Mutating a minibinder against an L,D-transpeptidase domain

The target is an L,D-transpeptidase catalytic domain-containing protein from Pseudonocardiaceae. Its site combines several strands with neighboring loops and presents aromatic side chains, acidic groups and exposed backbone.

Target sequence: MSSIRARASAVTALAMTAFGLVATPALASAARTPCDTAARACVDLNTQQAWLQHNGIIDYGPVPVRTGRPEAPTDPGTFRVTFKDLHHVSTIFNNAPMPYSVFFNGGDAFHEGSLTDPSHGCVHLSTAAAQTFFSTLQPSDEVQVVTG

The starting binder, 66 residues long: QLSQKDYDAAFKLYLYLRKKKGYTSKEAEKEIYKELKKINPDFDVRFDEQGNLKKNGQQLFFDFGA

The predicted pose of the binder on its target:
Amino acid sequence: MSSIRARASAVTALAMTAFGLVATPALASAARTPCDTAARACVDLNTQQAWLQHNGIIDYGPVPVRTGRPEAPTDPGTFRVTFKDLHHVSTIFNNAPMPYSVFFNGGDAFHEGSLTDPSHGCVHLSTAAAQTFFSTLQPSDEVQVVTG
Amino acid sequence: QLSQKDYDAAFKLYLYLRKKKGYTSKEAEKEIYKELKKINPDFDVRFDEQGNLKKNGQQLFFDFGA
Repeated sequence: MSSIRARASAVTALAMTAFGLVATPALASAARTPCDTAARACVDLNTQQAWLQHNGIIDYGPVPVRTGRPEAPTDPGTFRVTFKDLHHVSTIFNNAPMPYSVFFNGGDAFHEGSLTDPSHGCVHLSTAAAQTFFSTLQPSDEVQVVTG
Repeated sequence: QLSQKDYDAAFKLYLYLRKKKGYTSKEAEKEIYKELKKINPDFDVRFDEQGNLKKNGQQLFFDFGA
């Protein structure tokens, strides 16, 4: 009747340190406009782009714009939407149409206009962008115009 | 009533004030409003002389920025 003597053999554990490459996911930063979070609309004069946002979250854009010529630039600053006029017609410019007008600084407005010809202070938008700005912006909404 | 000739003259003054005097849009528009009131004292616009929207609506509107 056999006695089993268990000798503990020292198992030399070859610690194969698996250098597992732990790929740390890069935290994606949220996309931001160049404007403060209070802005409902943001215009960047340097990039000729605009956005709609709320509390710093981009709702729409970037979209291309065309702003005022050097002789009559679009004023940088913080403004509020004053009124909207869907079928605005400029008496001063011989009844020139300014569709989807959203005024924010005296006679300066967002409206559908040329993206290649500079304005005298208005922010020209494509048709689709002008429609979206018009449907989204309301009187008293903050508009920021920045230099980047 | 203001004519297209009056508006063309007003626009030339607007560009002068913006370019040569460095006026903002509202500052230039205030000056234009004063000059147009001299031509027609009943002249009225959607914006008051401080650049604020008038709720009554106006027959004429300054949109020099077009």

All structures and binding effects described here are computed, and none has been measured. Each step makes one binder mutation in the running best, initially the starting design. Every target residue discussed is numbered 71 or higher, so lower numbers belong to the binder.

Step 1 puts arginine in place of Gly65, a residue in the binder's C-terminal loop whose backbone hydrogen-bonds to that of target His120, Gly121 and Cys122. The mutation is predicted to weaken binding. Arginine reaches Gly107 and forms a salt bridge with Asp108, but the Gly121 bond disappears and the pose shifts. Accommodating the long side chain probably costs more than the charge pair returns.

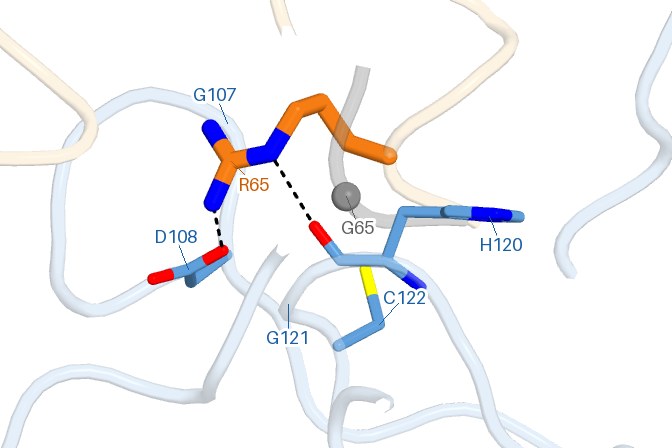
Arginine in place of Gly65 near target Gly107, Asp108 and His120 to Cys122, with the old residue gray, the new one orange and the target blue. These views use one predicted model apiece and draw its polar contacts as dashes; some don't hold up in repeat predictions, and the text doesn't count them.

Step 2 tries serine in place of Phe11, which rests against target Phe93 and His120 from the first helix. The modelled interface deteriorates sharply, and no reliable bound arrangement emerges. A small hydroxyl-bearing side chain presumably cannot replace the broad surface that phenylalanine offers these rings.

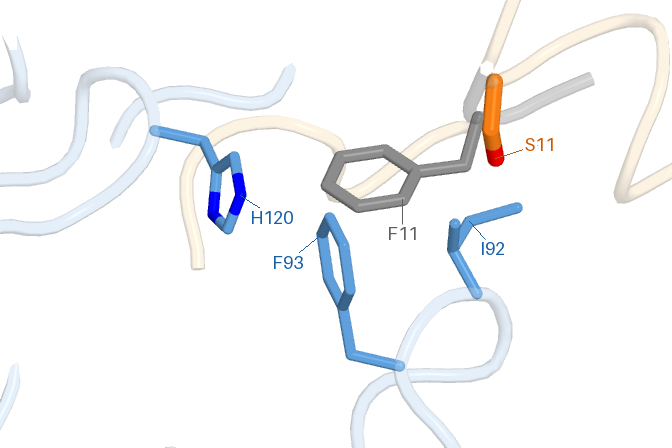
Serine in place of Phe11, with target Ile92, Phe93 and His120.

Step 3 introduces isoleucine in place of Ala66, the terminal residue, which touches target Phe93 and Met98 and hydrogen-bonds through its backbone to His120. This is expected to enhance affinity, and the variant becomes the running best. Isoleucine keeps both nonpolar neighbors, while its backbone now bonds to His124. The larger hydrocarbon side chain likely fills the space beside Phe93 and Met98 more completely.

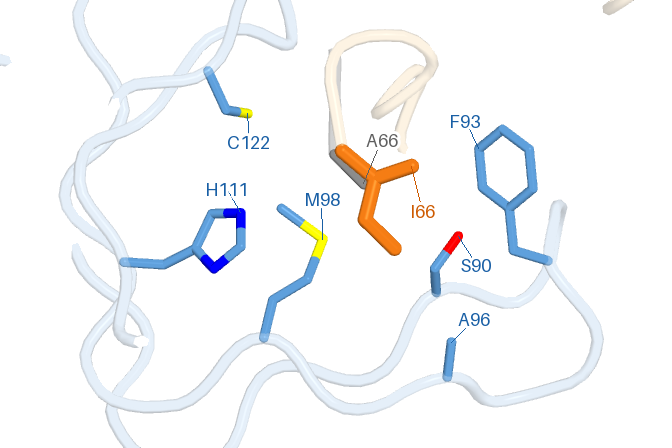
Isoleucine in place of Ala66 among target Phe93, Ala96, Met98 and His111.

Step 4 places serine in place of Phe62, a loop residue that only grazes target Ile92 and Gly107. Predicted binding weakens greatly. Serine retains a faint contact with Gly107, while elsewhere binder Leu53 leaves Phe83 and binder Asp63 leaves Met98. The ring's own contacts do not explain so large an effect; it may help hold the binder's loop in shape.

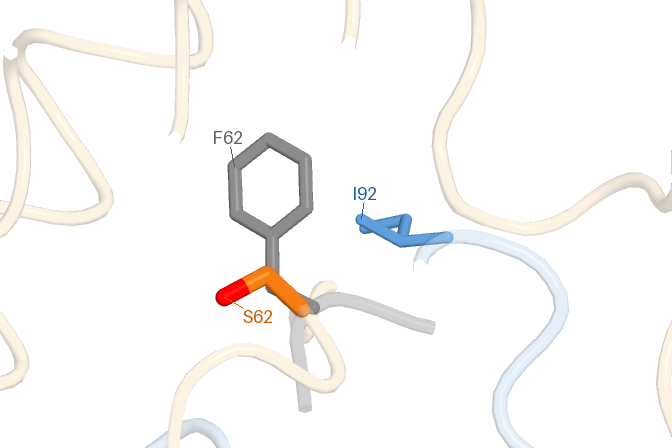
Serine in place of Phe62 beside target Ile92.

Step 5 tests glutamate in place of Thr24, which lies against target Asp75 from the loop between the helices. The mutation is expected to reduce affinity. Glutamate still touches Asp75, but brings a negative charge close to another, making repulsion the likely cause. Binder Tyr14 and Arg18 also lose their hydrogen bonds to the His120 backbone.

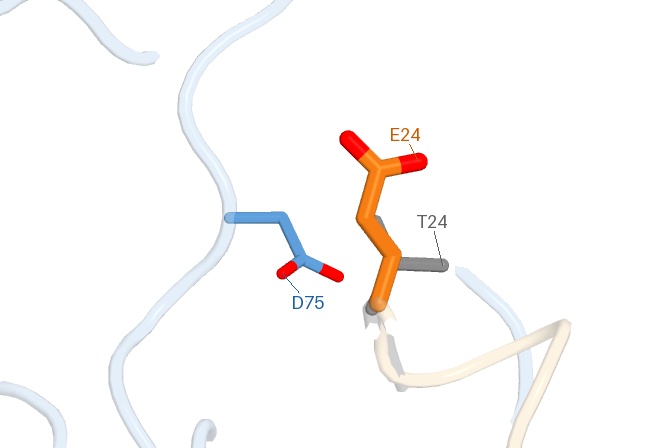
Glutamate in place of Thr24 next to target Asp75.

Step 6 puts tryptophan in place of Asp63, a loop residue that hydrogen-bonds to target His88 and Ser90 and contacts Met98. The modelled interface deteriorates. Tryptophan reaches Phe103 and bonds to Ser90 through its backbone, but gives up His88 and Met98. Added aromatic contact apparently does not make up for the aspartate's polar fit.

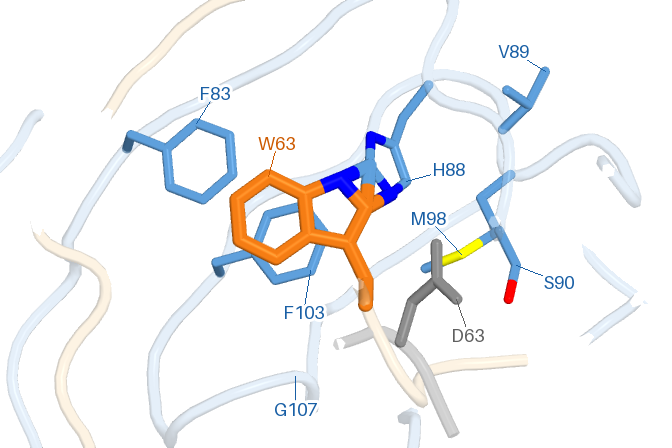
Tryptophan in place of Asp63, with target His88, Ser90, Met98 and Phe103.

Step 7 tries threonine in place of Ile66, which nestles against target Phe93 and Met98 with its backbone bonded to His124. A large reduction in affinity is expected. Of those contacts, only Met98 remains. Threonine branches as isoleucine does but is smaller and polar, which suggests that this spot rewards nonpolar bulk more than branching alone.

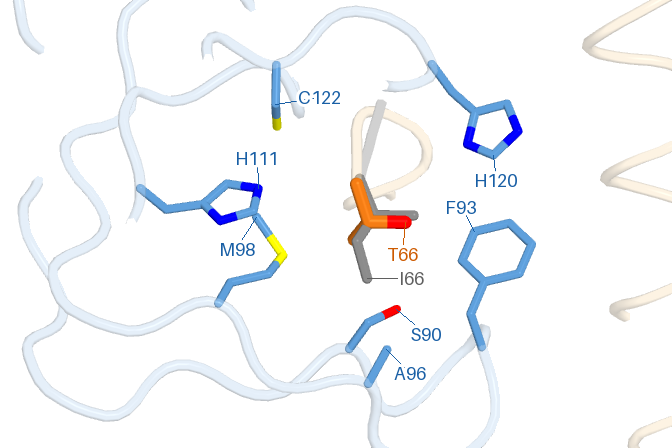
Threonine in place of Ile66 near target Phe93, Ala96 and Met98.

Step 8 introduces alanine in place of Glu29, which extends from the second helix to touch target Gly106 and hydrogen-bond to the Gly107 backbone. Binding is predicted to weaken. Alanine makes no lasting contact with the target, probably because its methyl group can neither span the gap nor form a hydrogen bond.

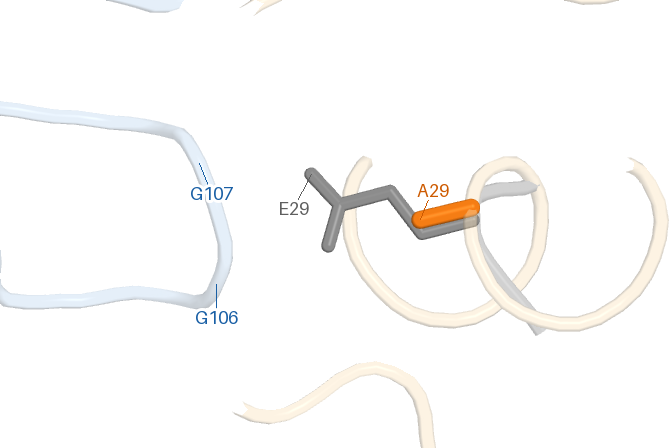
Alanine in place of Glu29, with target Gly106 and Gly107.

Step 9 tests histidine in place of Arg18. From the first helix, this arginine contacts target Ala72, hydrogen-bonds to the backbones of Pro73 and His120, and forms a salt bridge with Asp75. The modelled interface deteriorates severely, and the binder can no longer be placed with confidence. Histidine is shorter and mostly uncharged, so it probably cannot sustain this network.

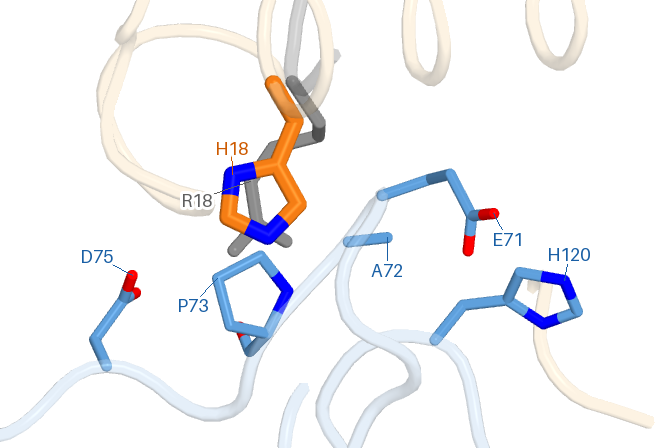
Histidine in place of Arg18, laid onto the earlier design's pose, with target Ala72, Pro73, Asp75 and His120.

Step 10 puts phenylalanine in place of Gly65, whose backbone pairs with target His120 through Cys122. This is predicted to weaken binding greatly. The ring meets Phe93, Gly107 and His120, but the backbone pairing is gone. As with arginine, a side chain seems to keep the binder's main chain from settling against the target loop.

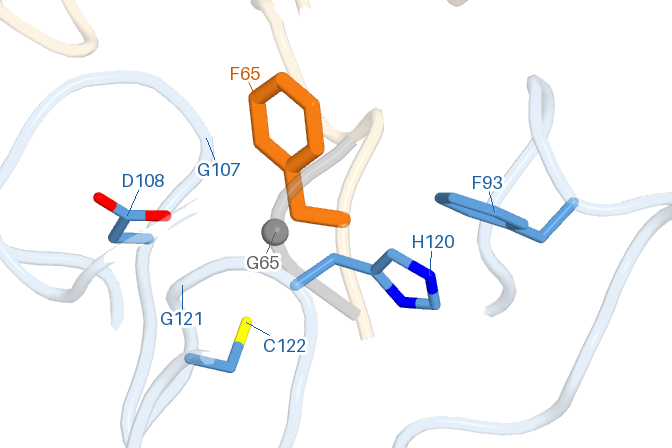
Phenylalanine in place of Gly65 among target Phe93, Gly107 and His120 to Cys122.

Step 11 tries aspartate in place of Gly65, starting from those same backbone bonds. Expected affinity falls steeply. Aspartate hydrogen-bonds to target His111, His124 and the His120 backbone and touches Ser119 and Cys122, yet the main-chain pairing is again lost. Positive, aromatic and negative replacements all fare worse, suggesting that glycine's small size and backbone freedom matter more than added contacts.

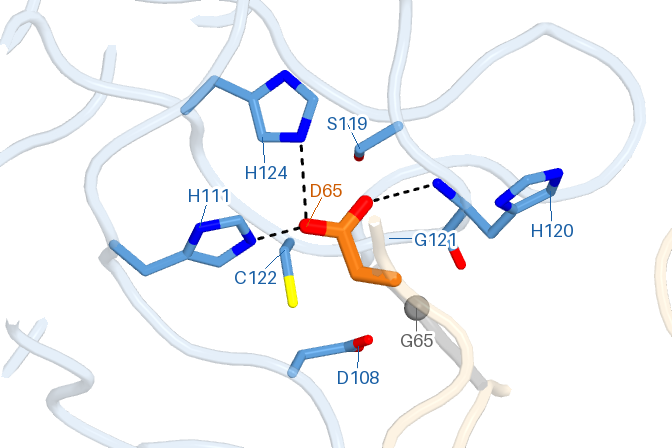
Aspartate in place of Gly65, with target His111, Ser119, His120, Cys122 and His124.

Step 12 introduces serine in place of Asp63, the hydrogen-bond partner of target His88 and Ser90. The mutation is expected to reduce affinity. Serine keeps the His88 bond and still lies against Ser90 and Met98, but no longer bonds to Ser90. Together with the tryptophan result, this suggests that a compact carboxylate suits the position because it engages both polar partners at once.

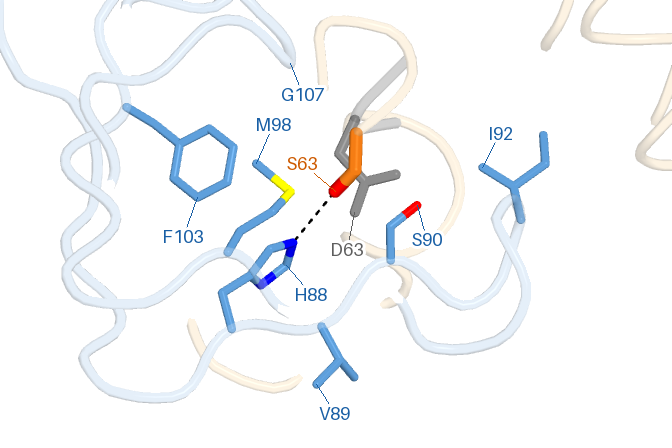
Serine in place of Asp63 near target His88, Ser90 and Met98.

Step 13 tests asparagine in place of Thr24, the loop residue resting against target Asp75. Predicted binding is essentially unchanged, and the running best keeps threonine. Asparagine only brushes Asp75. Close contact here therefore seems dispensable, which supports charge as the explanation for the glutamate result.

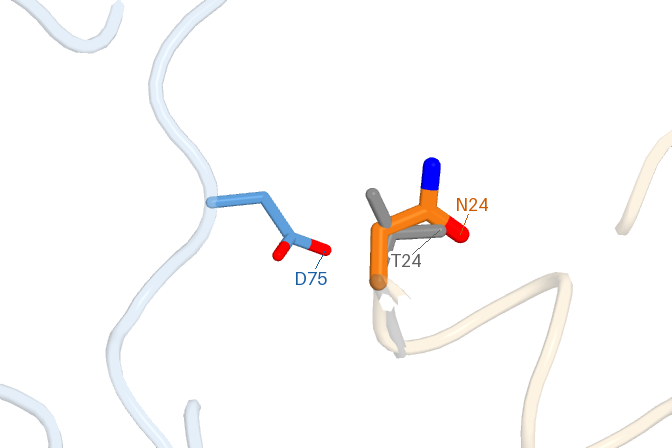
Asparagine in place of Thr24 beside target Asp75.

Step 14 puts alanine in place of Arg18, which pairs with target Asp75 and bonds to the Pro73 and His120 backbones. The modelled interface deteriorates markedly. Alanine has no stable target contact, and although binder Leu15 and Lys19 pick up Ala72, Lys19 loses Glu71. Both replacements tried here point to a need for arginine's combination of reach, charge and hydrogen-bond donors.

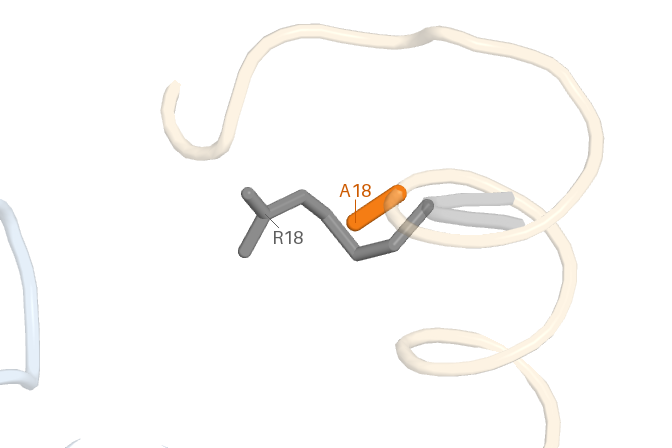
Alanine in place of Arg18, with the old binder laid onto the new pose and no target residue near enough to draw.

Step 15 tries valine in place of Glu29, which meets target Gly106 and the Gly107 backbone. Weaker binding is predicted. Like alanine, valine finds no persistent partner, and binder Ser25 also loses a hydrogen bond to Asp75. Extra nonpolar bulk appears to be no substitute for glutamate's length and polar tip.

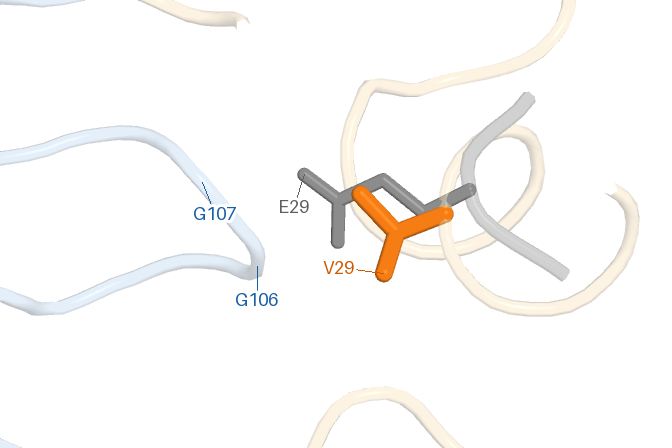
Valine in place of Glu29, with target Gly106 and Gly107.

Step 16 introduces threonine in place of Ser25, at the start of the second helix. The serine hydrogen-bonds to target Asp75 and Asp108, and its backbone also bonds to Asp75. The mutation is predicted to strengthen binding and joins the running best. Threonine preserves these bonds and adds close contact with Asp108, so its extra methyl group probably improves the fit without displacing the hydroxyl.

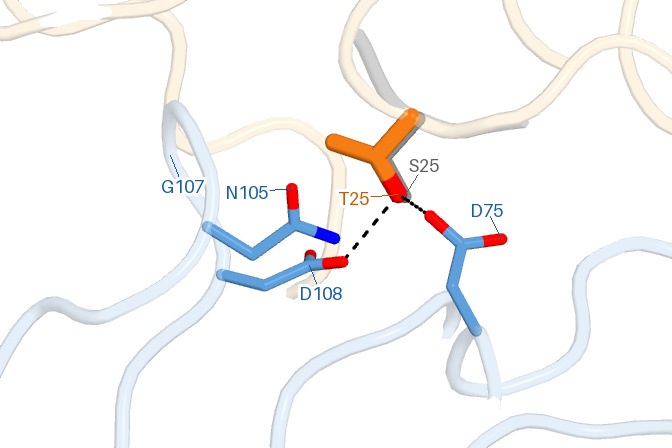
Threonine in place of Ser25 among target Asp75, Asn105, Gly107 and Asp108.

The overall best design carries isoleucine in place of Ala66 and threonine in place of Ser25. Its interface is modelled with confidence, and it is predicted to bind far more strongly than the starting design.

Final sequence: QLSQKDYDAAFKLYLYLRKKKGYTTKEAEKEIYKELKKINPDFDVRFDEQGNLKKNGQQLFFDFGI

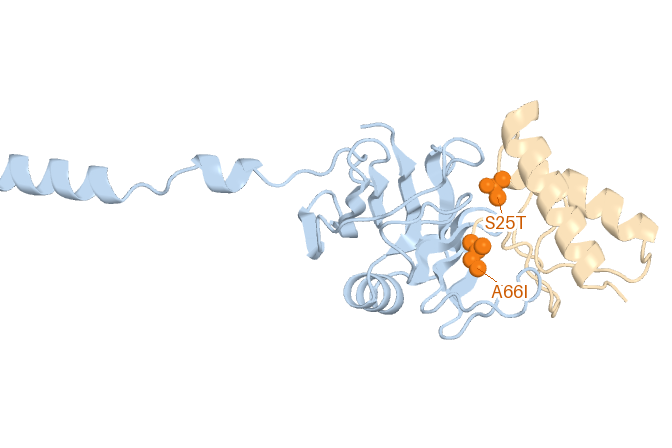
The final complex, with the target pale blue, the binder pale orange and the side chains of binder Thr25 and Ile66 as orange spheres.

The predictions favor a binder that matches each part of this site with different chemistry. Near target Asp75 and Asp108, they favor arginine at binder position 18 and a hydroxyl at 25, with threonine ahead of serine. Glutamate at 29 supplies the reach to the target's Gly107 backbone, and aspartate at 63 engages His88 and Ser90. Around target Phe93, they favor an aromatic ring at 11 and a sizeable nonpolar side chain at 66, which also meets Met98. Phenylalanine at 62 is worth keeping despite its light contact, as is glycine at 65 for backbone pairing with target His120 through Cys122.

The predictions disfavor a negative charge at 24, shorter side chains at 18 or 29, and small polar residues at 11, 62 or 66. They also argue against trading the existing hydrogen bonds at 63 or 65 for new side-chain contacts.